A small redox protein poses a mixed problem of recognition: a cysteine motif, an aromatic ring and stretches of backbone lie beside charged side chains, and a partner must cover the nonpolar parts while compensating the polar groups for the water they lose. The target here was a bacterial glutaredoxin, and the binder an antibody Fv.

Target sequence: MKDYKLFVGTVCPFCKKVENFMEEENIELEVVNINENREAMEELIEKGGKRQVPCLYHDGEYLYESDDIITFLKENK

Starting design: VH: QVQLQQSGPRLVRPSQTLSLTCAISGDSITRKYQAWSWIRQSPSRGLEWLGRTVYNSRWYNDYAVSVKSRITVNPDTSRNQFTLQLNSVTPEDTALYYCARSDYDSADYDIWGQGTLVTVSS VL: QSALTQPASVSGSPGQSITISCTGTSSIFGKNATVSWYQQHPDKAPKVLLYEVDERPSGVSSRFSGSKSGNTASLTISGLQAEDQADYHCSSISPELGFVFGGGTKLTVL

Computed backbone of the complex, before any changes:
Amino acid sequence: MKDYKLFVGTVCPFCKKVENFMEEENIELEVVNINENREAMEELIEKGGKRQVPCLYHDGEYLYESDDIITFLKENK
Amino acid sequence: QVQLQQSGPRLVRPSQTLSLTCAISGDSITRKYQAWSWIRQSPSRGLEWLGRTVYNSRWYNDYAVSVKSRITVNPDTSRNQFTLQLNSVTPEDTALYYCARSDYDSADYDIWGQGTLVTVSS
Amino acid sequence: QSALTQPASVSGSPGQSITISCTGTSSIFGKNATVSWYQQHPDKAPKVLLYEVDERPSGVSSRFSGSKSGNTASLTISGLQAEDQADYHCSSISPELGFVFGGGTKLTVL
């Protein structure tokens, strides 16, 4: 998979929705947990613009909202 | 001002179901990315998170492992409230029960209900 | 046993600074664990003082500050005042347990 990165949280049902979709479609990409990685949390705030998970980094962009992320991944397999 | 108002019985018999209600004013239970939780407090266990419900296009629930088999948290959009149901209670469930609001991805409970002391006793 | 360990009590005099510790395991308090602190007066619900280790909500005095080093988070109260006499709880997130709280610390102001 390209240099994509999925930001997630420890107790996050919306993140689980994206991860289940990735498992079903055999999509592998880097996953970072902002509750366990302060650097990732700071990147999300500073570059993504808000502390909200899940968030997909792709091609220089930060895409929020689990359903939009799923749609993007489906269209860019 | 956002306020959480609790109601429900204060005495419950062992093996019965504990049911509490938390009514929300000044905010909407369907506001995205807010978690609506139940937390209890006892001398032996301190503060203990029990479970929550969160709205984002649909309802998502998370429950503490210690009570997962017995707990249900139900939102009610028409009344702007949420309920706790805890089945098969024992005296160890005796506690001061709070409802609380937070952001869904952090433990920053910024609004709390007034608390309901529930005694589980024969 | 609570997943987060706090001292049962601490005390201080008006004007002093005090620190309350909260120690977790590596699985909870690894390099980047989330930490919150709550103040609870008798017969009142807890009030959030700090979240994300050191962030203060609007309306919380700058006398309350937080830090974390290794597996220990700390709440520091500077310029201690009589109204600071209360119970203080830390909290965090555990992948195995969900949201967790420390056992609480009773602060006495003498």
């Amino acid at each position: 998979m390209k240099d994509y990165k999925l930001f997630v949280g420890t107790v996050c049902p919306f993140c689980k929705k994206v991860e289940n979709f990735m498992e079903e479609e055999n999509i592998e990409l880097e996953v970072v947990n902002i509750n366990e990685n302060r650097e990732a949390m700071e990147e999300l705030i500073e570059k993504g613009g808000k502390r909200q998970v899940p968030c997909l980094y792709h091609d220089g962009e930060y895409l929020y909202e689990s359903d939009d992320i799923i749609t993007f991944l489906k269209e860019n397999k | 001002q956002v306020q959480l108002q609790q109601s429900g019985p204060r005495l419950v018999r062992p093996s019965q179901t504990l049911s509490l209600t938390c009514a929300i004013s000044g905010d909407s239970i369907t506001r995205k990315y807010q978690a609506w939780s139940w937390i209890r407090q006892s001398p032996s266990r301190g503060l203990e998170w029990l479970g929550r419900t969160v709205y984002n296009s649909r309802w998502y629930n998370d429950y503490a492992v210690s009570v997962k088999s017995r707990i249900t948290v139900n939102p009610d959009t028409s009344r702007n409230q949420f309920t706790l149901q805890l089945n098969s209670v024992t005296p160890e469930d005796t506690a001061l029960y709070y409802c609380a609001r937070s952001d869904y991805d952090s433990a920053d409970y910024d609004i709390w209900g007034q608390g309901t002391l529930v005694t589980v006793s024969s | 046993q609570s997943a987060l360990t706090q001292p049962a009590s601490v005390s201080g005099s008006p004007g002093q600074s005090i620190t309350i510790s909260c120690t977790g395991t590596s699985s909870i308090f690894g390099k980047n664990a989330t930490v919150s602190w709550y103040q609870q007066h008798p017969d009142k619900a807890p009030k959030v003082l700090l979240y994300e280790v050191d962030e203060r909500p609007s309306g919380v005095s700058s006398r309350f500050s937080g830090s974390k080093s290794g597996n220990t988070a700390s709440l520091t109260i500077s310029g201690l005042q009589a109204e600071d006499q209360a119970d203080y709880h830390c909290s965090s997130i555990s992948p195995e347990l969900g949201f967790v709280f420390g056992g609480g610390t009773k602060l006495t102001v003498l």

All structures and outcomes below were predicted by computation, and none was checked by experiment. Residues are numbered sequentially along each chain, not by an antibody convention.

At the outset, heavy-chain loops surrounded target F14 and reached the backbone of target V11 and V53, while the light chain met target T10, N35, R38 and M41. Both chains offered a carboxylate to target R51. Each trial altered the reference, meaning the best design so far, and was judged against it.

In trial 1, the binder with light-chain E52D was predicted to be a hit comparable to the reference. The shorter CDR-L2 side chain kept the salt bridge to target R51 and the contact with target M41, and its backbone gained a hydrogen bond to target R38. Either acid apparently served, and E52 stayed.

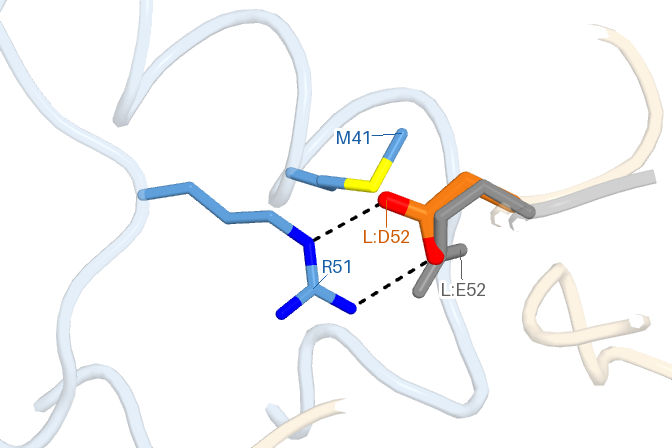
Light-chain E52D, with the old side chain in gray, the new one in orange, and target M41 and R51 in blue. Throughout, dashed lines are the polar contacts of just the one model drawn; the discussion ignores those that don't recur across predictions.

Adding light-chain N32H and P95D in trial 2 was expected to leave binding about the same. N32 in CDR-L1 had rested against target N37 and R38, and P95 in CDR-L3 against target T10. The variant could not be placed reliably, so contacts offered no explanation. Neither swap was kept.

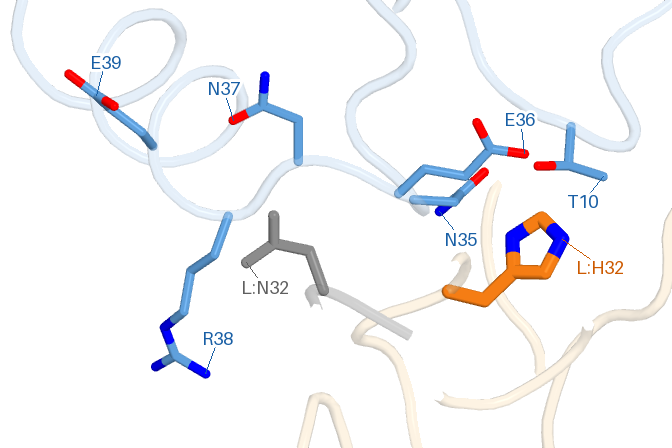
Light-chain N32H near target N35, E36, N37 and R38, with the variant laid onto the earlier design's pose.

Trial 3 combined heavy-chain S57Y and D105H, and the predicted hold on the target was looser. S57 in CDR-H2 had only grazed target D67, whereas D105 in CDR-H3 had paired with target R51. Both positions received bulkier rings, but the new geometry was uncertain and neither swap could be blamed alone. Both were dropped.

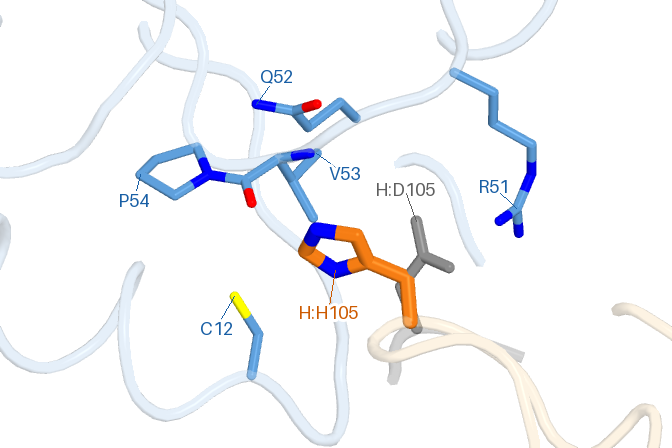
Heavy-chain D105H near target C12, R51 and V53, with the variant laid onto the earlier design's pose.

With heavy-chain R52I, trial 4 gave a weaker predicted hit than the reference. This CDR-H2 arginine had donated a hydrogen bond to the backbone of target V11. No dependable structure emerged, but an isoleucine side chain has neither the reach nor a donor, which probably explained the loss. Arginine was retained.

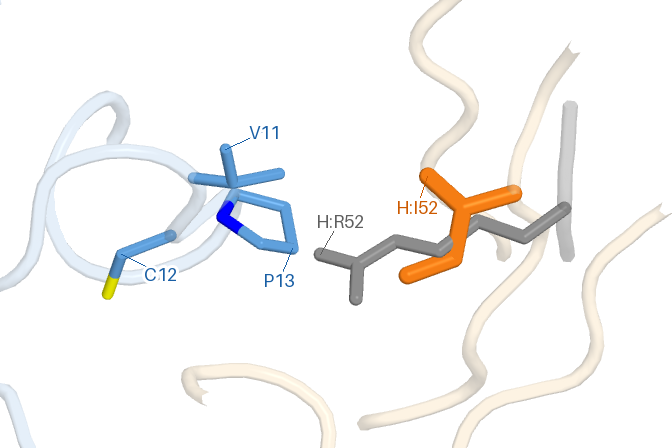
Heavy-chain R52I beside target V11, C12 and P13.

Introducing heavy-chain Y104H in trial 5 was predicted to tighten binding. The CDR-H3 tyrosine had lain against target F14 and V53 and hydrogen-bonded to the latter's backbone. Histidine preserved that bond while packing against target C12 and F14, suggesting that a smaller polar ring fitted better beside the cysteine. This variant became the reference.

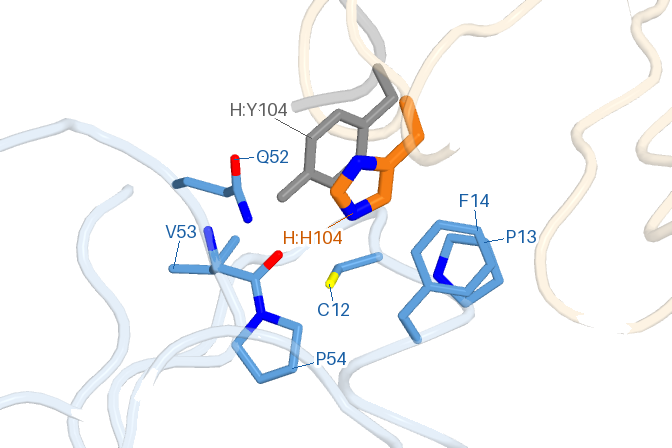
Heavy-chain Y104H among target C12, F14 and V53.

The swap in trial 6 was light-chain P95A, and the modelled hold was tighter. Proline had pressed against target T10, which alanine scarcely reached, so direct contact did not explain the gain. Removing the proline ring may have let CDR-L3 settle differently, although aspartate here had brought no gain alongside light-chain N32H. Alanine was carried forward.

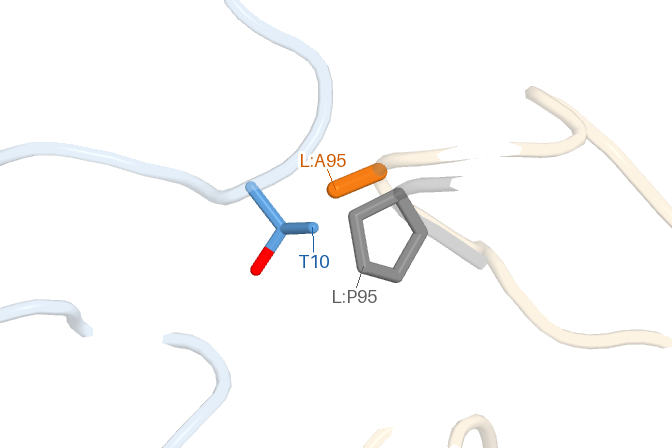
Light-chain P95A beside target T10.

In trial 7, the binder bearing light-chain K31N was computed to be a weaker hit. Both residues at this CDR-L1 position touched target E36, and contacts even appeared elsewhere, including a hydrogen bond from heavy-chain S57 to target D67. The contacts thus left the decline unexplained, though losing a positive charge beside a glutamate was a plausible cost. Lysine stayed.

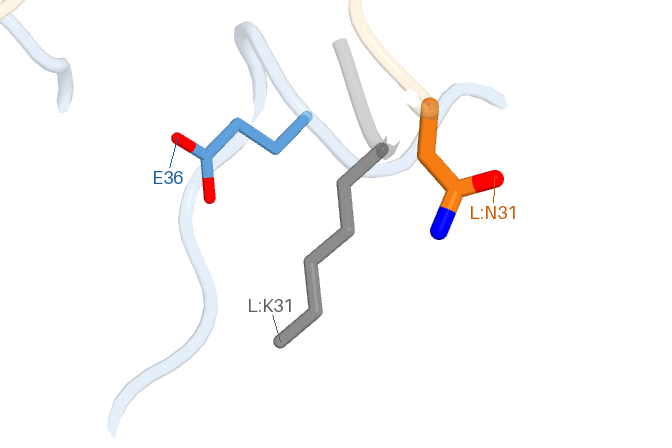
Light-chain K31N beside target E36, with the old binder laid onto the new pose.

Adding heavy-chain N56I in trial 8 was expected to make binding far weaker. The CDR-H2 asparagine had both touched target F14 and hydrogen-bonded to target S66. The variant's placement was unresolved, but a branched hydrocarbon probably suited this partly polar edge poorly, in shape as well as chemistry. The swap was discarded.

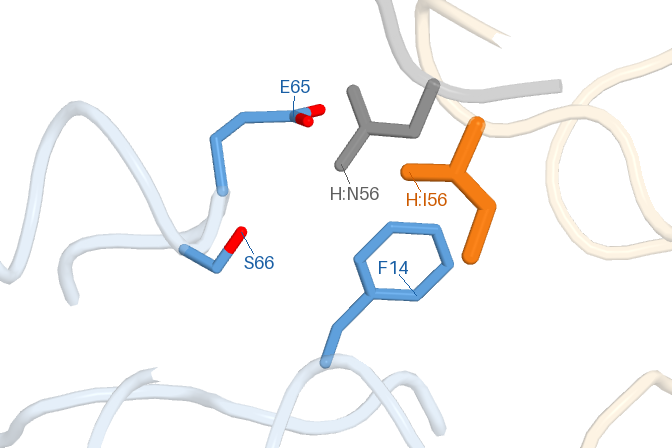
Heavy-chain N56I near target F14, E65 and S66.

Trial 9 made the swap heavy-chain D105N, and the predicted grip tightened. Aspartate had formed a salt bridge with target R51 and a hydrogen bond to the backbone of target V53. Asparagine instead nestled against target G9, C12 and V53, bonding to target N35 and the backbone of target T10 and V11. An amide can donate as well as accept hydrogen bonds, which seemed to suit this target loop. The variant became the reference.

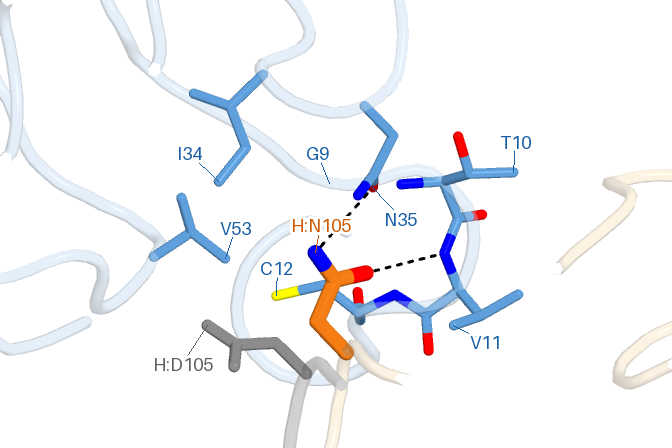
Heavy-chain D105N among target G9, T10, V11, C12, N35 and V53.

The binder with heavy-chain D108I, in trial 10, was a weaker hit by prediction. In the reference this CDR-H3 aspartate formed a salt bridge with target R51, whereas isoleucine made only glancing contact. The lost charge pairing was the likely cost, and D108 remained.

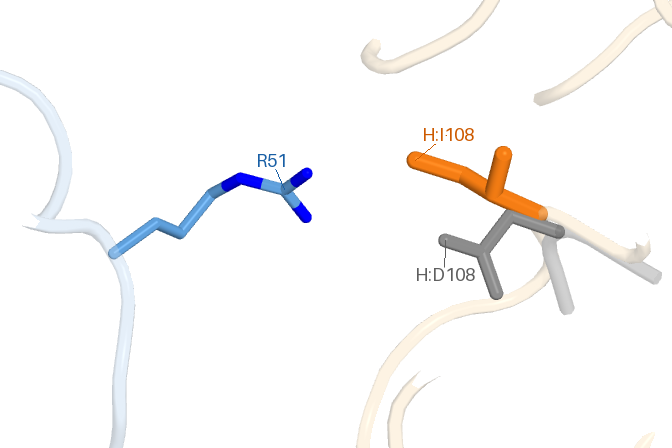
Heavy-chain D108I beside target R51.

Adding heavy-chain Y33F and N56R with light-chain Y51F and S94Y in trial 11 was predicted to weaken binding greatly. Heavy-chain Y33 in CDR-H1 had lain against target F14, Q52 and E65, hydrogen-bonding to the last, while heavy-chain N56 had bonded to target S66. In the light chain, framework Y51 had leaned on target R51, and S94 in CDR-L3 had brushed target T10 and V11. No trustworthy arrangement emerged, and the damage could not be apportioned. All were rejected.

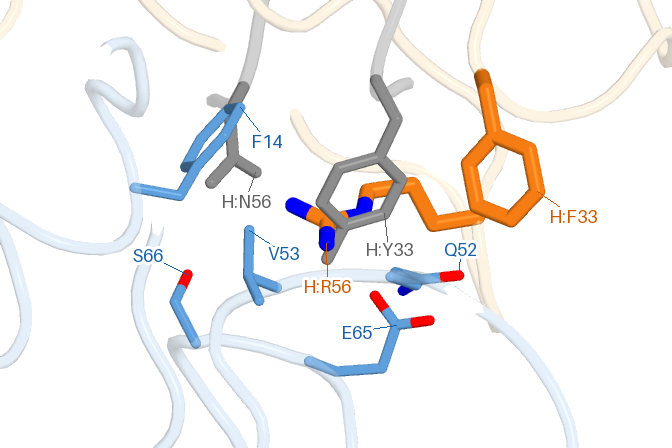
Heavy-chain Y33F and N56R near target F14, Q52, E65 and S66.

Trial 12 introduced heavy-chain Y33R alone, and the computed hold was looser. Arginine still touched target F14 and Q52 and formed a salt bridge with target E65, but the bond from heavy-chain N56 to target S66 disappeared. A flexible cation apparently could not replace a rigid ring bearing a hydroxyl, and tyrosine stayed.

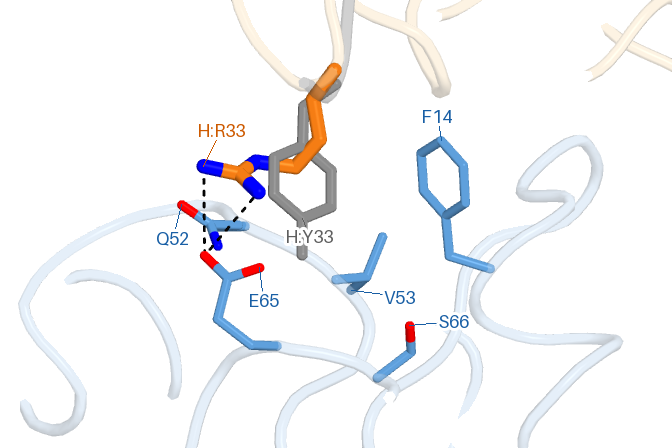
Heavy-chain Y33R near target F14, Q52, E65 and S66.

In trial 13, the binder with heavy-chain Y33F, V54F and N56Y plus light-chain I93V was a far weaker predicted hit. In the heavy chain, F33 lost the hydrogen bond to target E65 and the contact with target F14, F54 reached target P13, and Y56 bonded to target E65 instead of S66. Light-chain V93 added contact with target T10, but heavy-chain Y60, H104 and N105 lost target P13, C12 and G9, respectively. The extra rings may have crowded the interface, though no swap was isolated. None was kept.

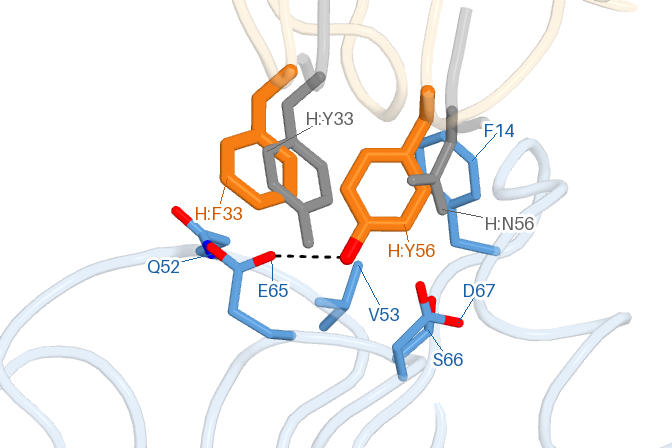
Heavy-chain Y33F and N56Y near target F14, Q52, E65 and S66.

Introducing heavy-chain Y33I, H104M, N105Y and S106Y in trial 14 was expected to weaken binding. The binder shifted on the target. Heavy-chain I33 lost the bond to target E65, and heavy-chain M104 the bond to the target V53 backbone. Heavy-chain Y105 took up that backbone but abandoned target T10 and V11. New packing of heavy-chain Y106 against target M41 and R51, and a salt bridge from heavy-chain D103 to that arginine, seemingly did not compensate. The reference stood.

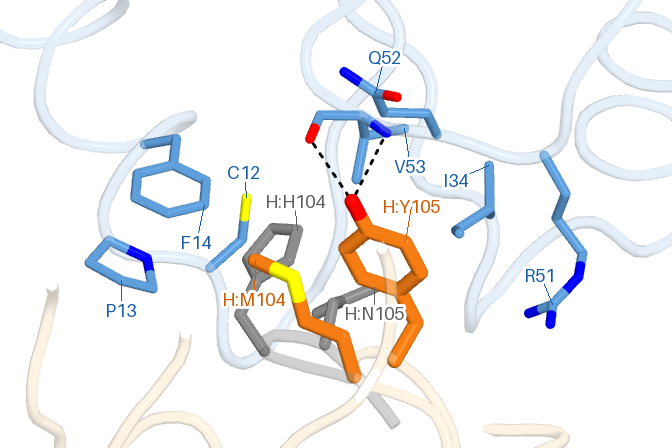
Heavy-chain N105Y and H104M among target F14, I34, Q52 and V53.

Trial 15 paired heavy-chain V54I with light-chain A33V, and the modelled hold was tighter. In CDR-H2, isoleucine extended the contact with target F14 to P13. In CDR-L1, valine kept a backbone-to-backbone hydrogen bond with target N35 and added packing against target N35 and R38. Modest extra bulk at either site may have outweighed the loss of the bond between heavy-chain N56 and target S66. Both swaps entered the reference.

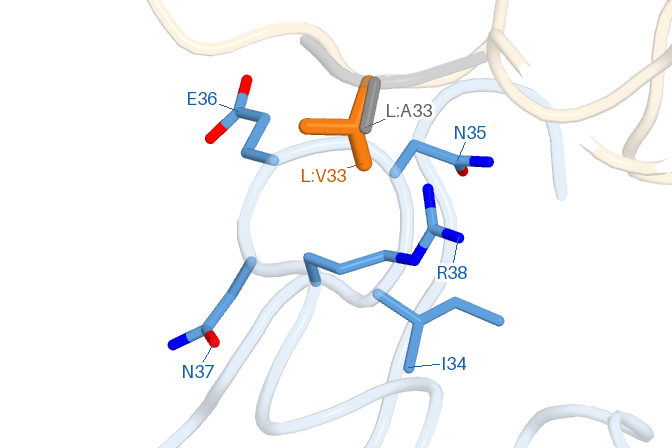
Light-chain A33V beside target I34 through R38.

The binder with heavy-chain A35G and A107D plus light-chain V33E and E55L, in trial 16, was predicted to be a stronger hit. Neither heavy-chain position touched the target consistently, before or after. Light-chain E33 kept the backbone bond to target N35 without valine's packing, and light-chain L55 in CDR-L2 exchanged a salt bridge with target R38 for nonpolar contact with target M41. Meanwhile heavy-chain Y33 and N56 gained hydrogen bonds to target S66, so part of the benefit may have been indirect. The swaps were carried forward together, with none individually credited.

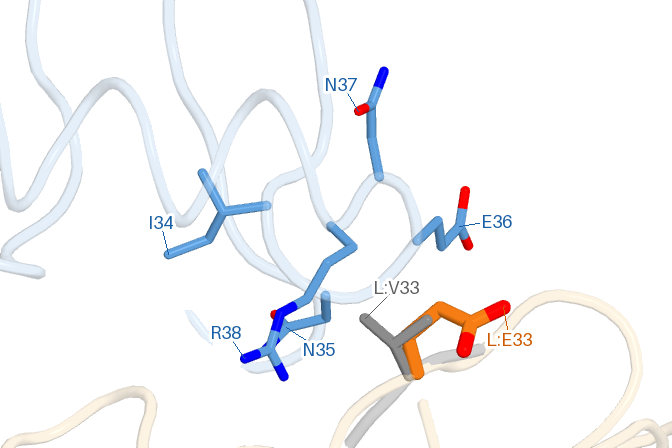
Light-chain V33E beside target I34 through R38.

Adding heavy-chain N105D in trial 17 was expected to make little difference to binding. Aspartate gave up the amide's bonds to target T10, V11 and N35 and returned to target R51 and the V53 backbone. Heavy-chain D103 also paired with that arginine, while contacts from neighbouring residues to target P13, V53 and S66 were lost. The advantage of asparagine in trial 9 therefore seemed to depend on its surroundings. N105 stayed.

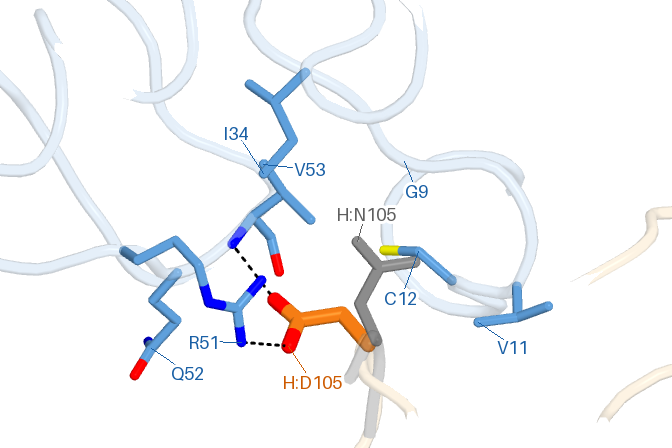
Heavy-chain N105D among target G9, V11, C12, R51 and V53.

Trial 18 combined heavy-chain S106T and light-chain T34S, and the predicted hold loosened. In CDR-H3, a hydrogen bond to target R51 gave way to simple packing, and in CDR-L1 the bond to target N35 faded to a marginal touch. Light-chain K31 gained a salt bridge with target E36, but other contacts with target N35, M41 and S66 lapsed. Both swaps preserved a hydroxyl, so its exact placement probably mattered at one site or both. Neither was adopted.

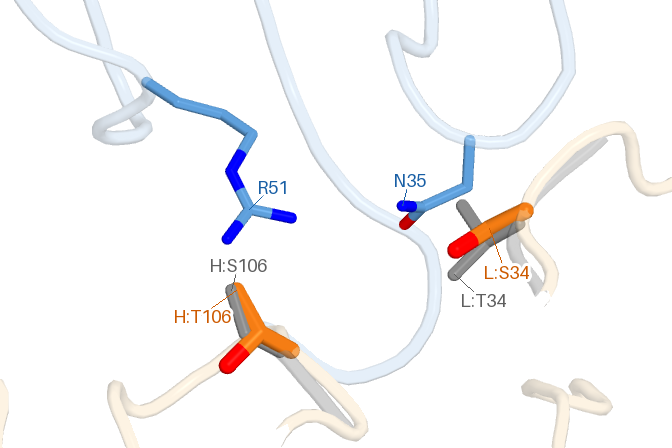
Heavy-chain S106T and light-chain T34S with target N35 and R51.

The best design overall came from trial 16 and was predicted to be far better than the start, with a confidently modelled interface. Relative to the start, it carried heavy-chain A35G, V54I, Y104H, D105N and A107D, and light-chain A33E, E55L and P95A.

Final design: VH: QVQLQQSGPRLVRPSQTLSLTCAISGDSITRKYQGWSWIRQSPSRGLEWLGRTIYNSRWYNDYAVSVKSRITVNPDTSRNQFTLQLNSVTPEDTALYYCARSDHNSDDYDIWGQGTLVTVSS VL: QSALTQPASVSGSPGQSITISCTGTSSIFGKNETVSWYQQHPDKAPKVLLYEVDLRPSGVSSRFSGSKSGNTASLTISGLQAEDQADYHCSSISAELGFVFGGGTKLTVL

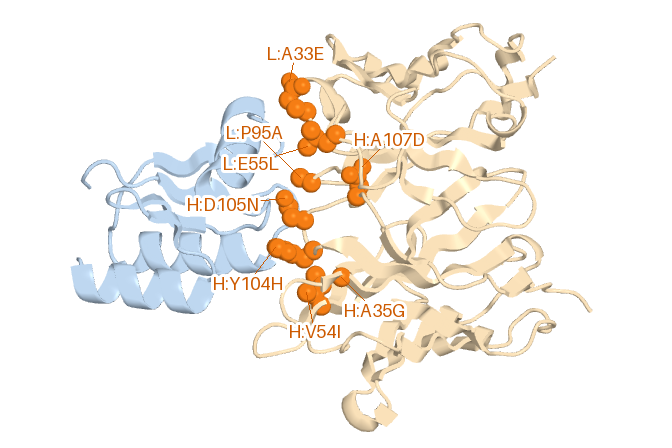
The whole final complex, with the target in pale blue, the binder in pale orange, and side chains that differ from the start as orange spheres.

For this target, the predictions favored a snug collar around target P13 and F14, built from heavy-chain Y33, I54, N56 and Y60, with the hydroxyl of Y33 and the amide of N56 serving the polar edge at target E65 and S66. They favored side chains able to bond to target backbone: in the heavy chain, arginine at 52, histidine at 104, and a compact asparagine or, in the later setting, aspartate at 105. Target R51 was well served by acids at heavy-chain 108 and light-chain 52 and by heavy-chain S106. In the light chain, the preferred arrangement placed lysine at 31 beside target E36, the backbone of 33 and threonine at 34 on target N35, and alanine at 95. The predictions disfavored replacing polar anchors with isoleucine, exchanging heavy-chain Y33, and introducing several large side chains at once, and a new salt bridge was no guarantee of a better design.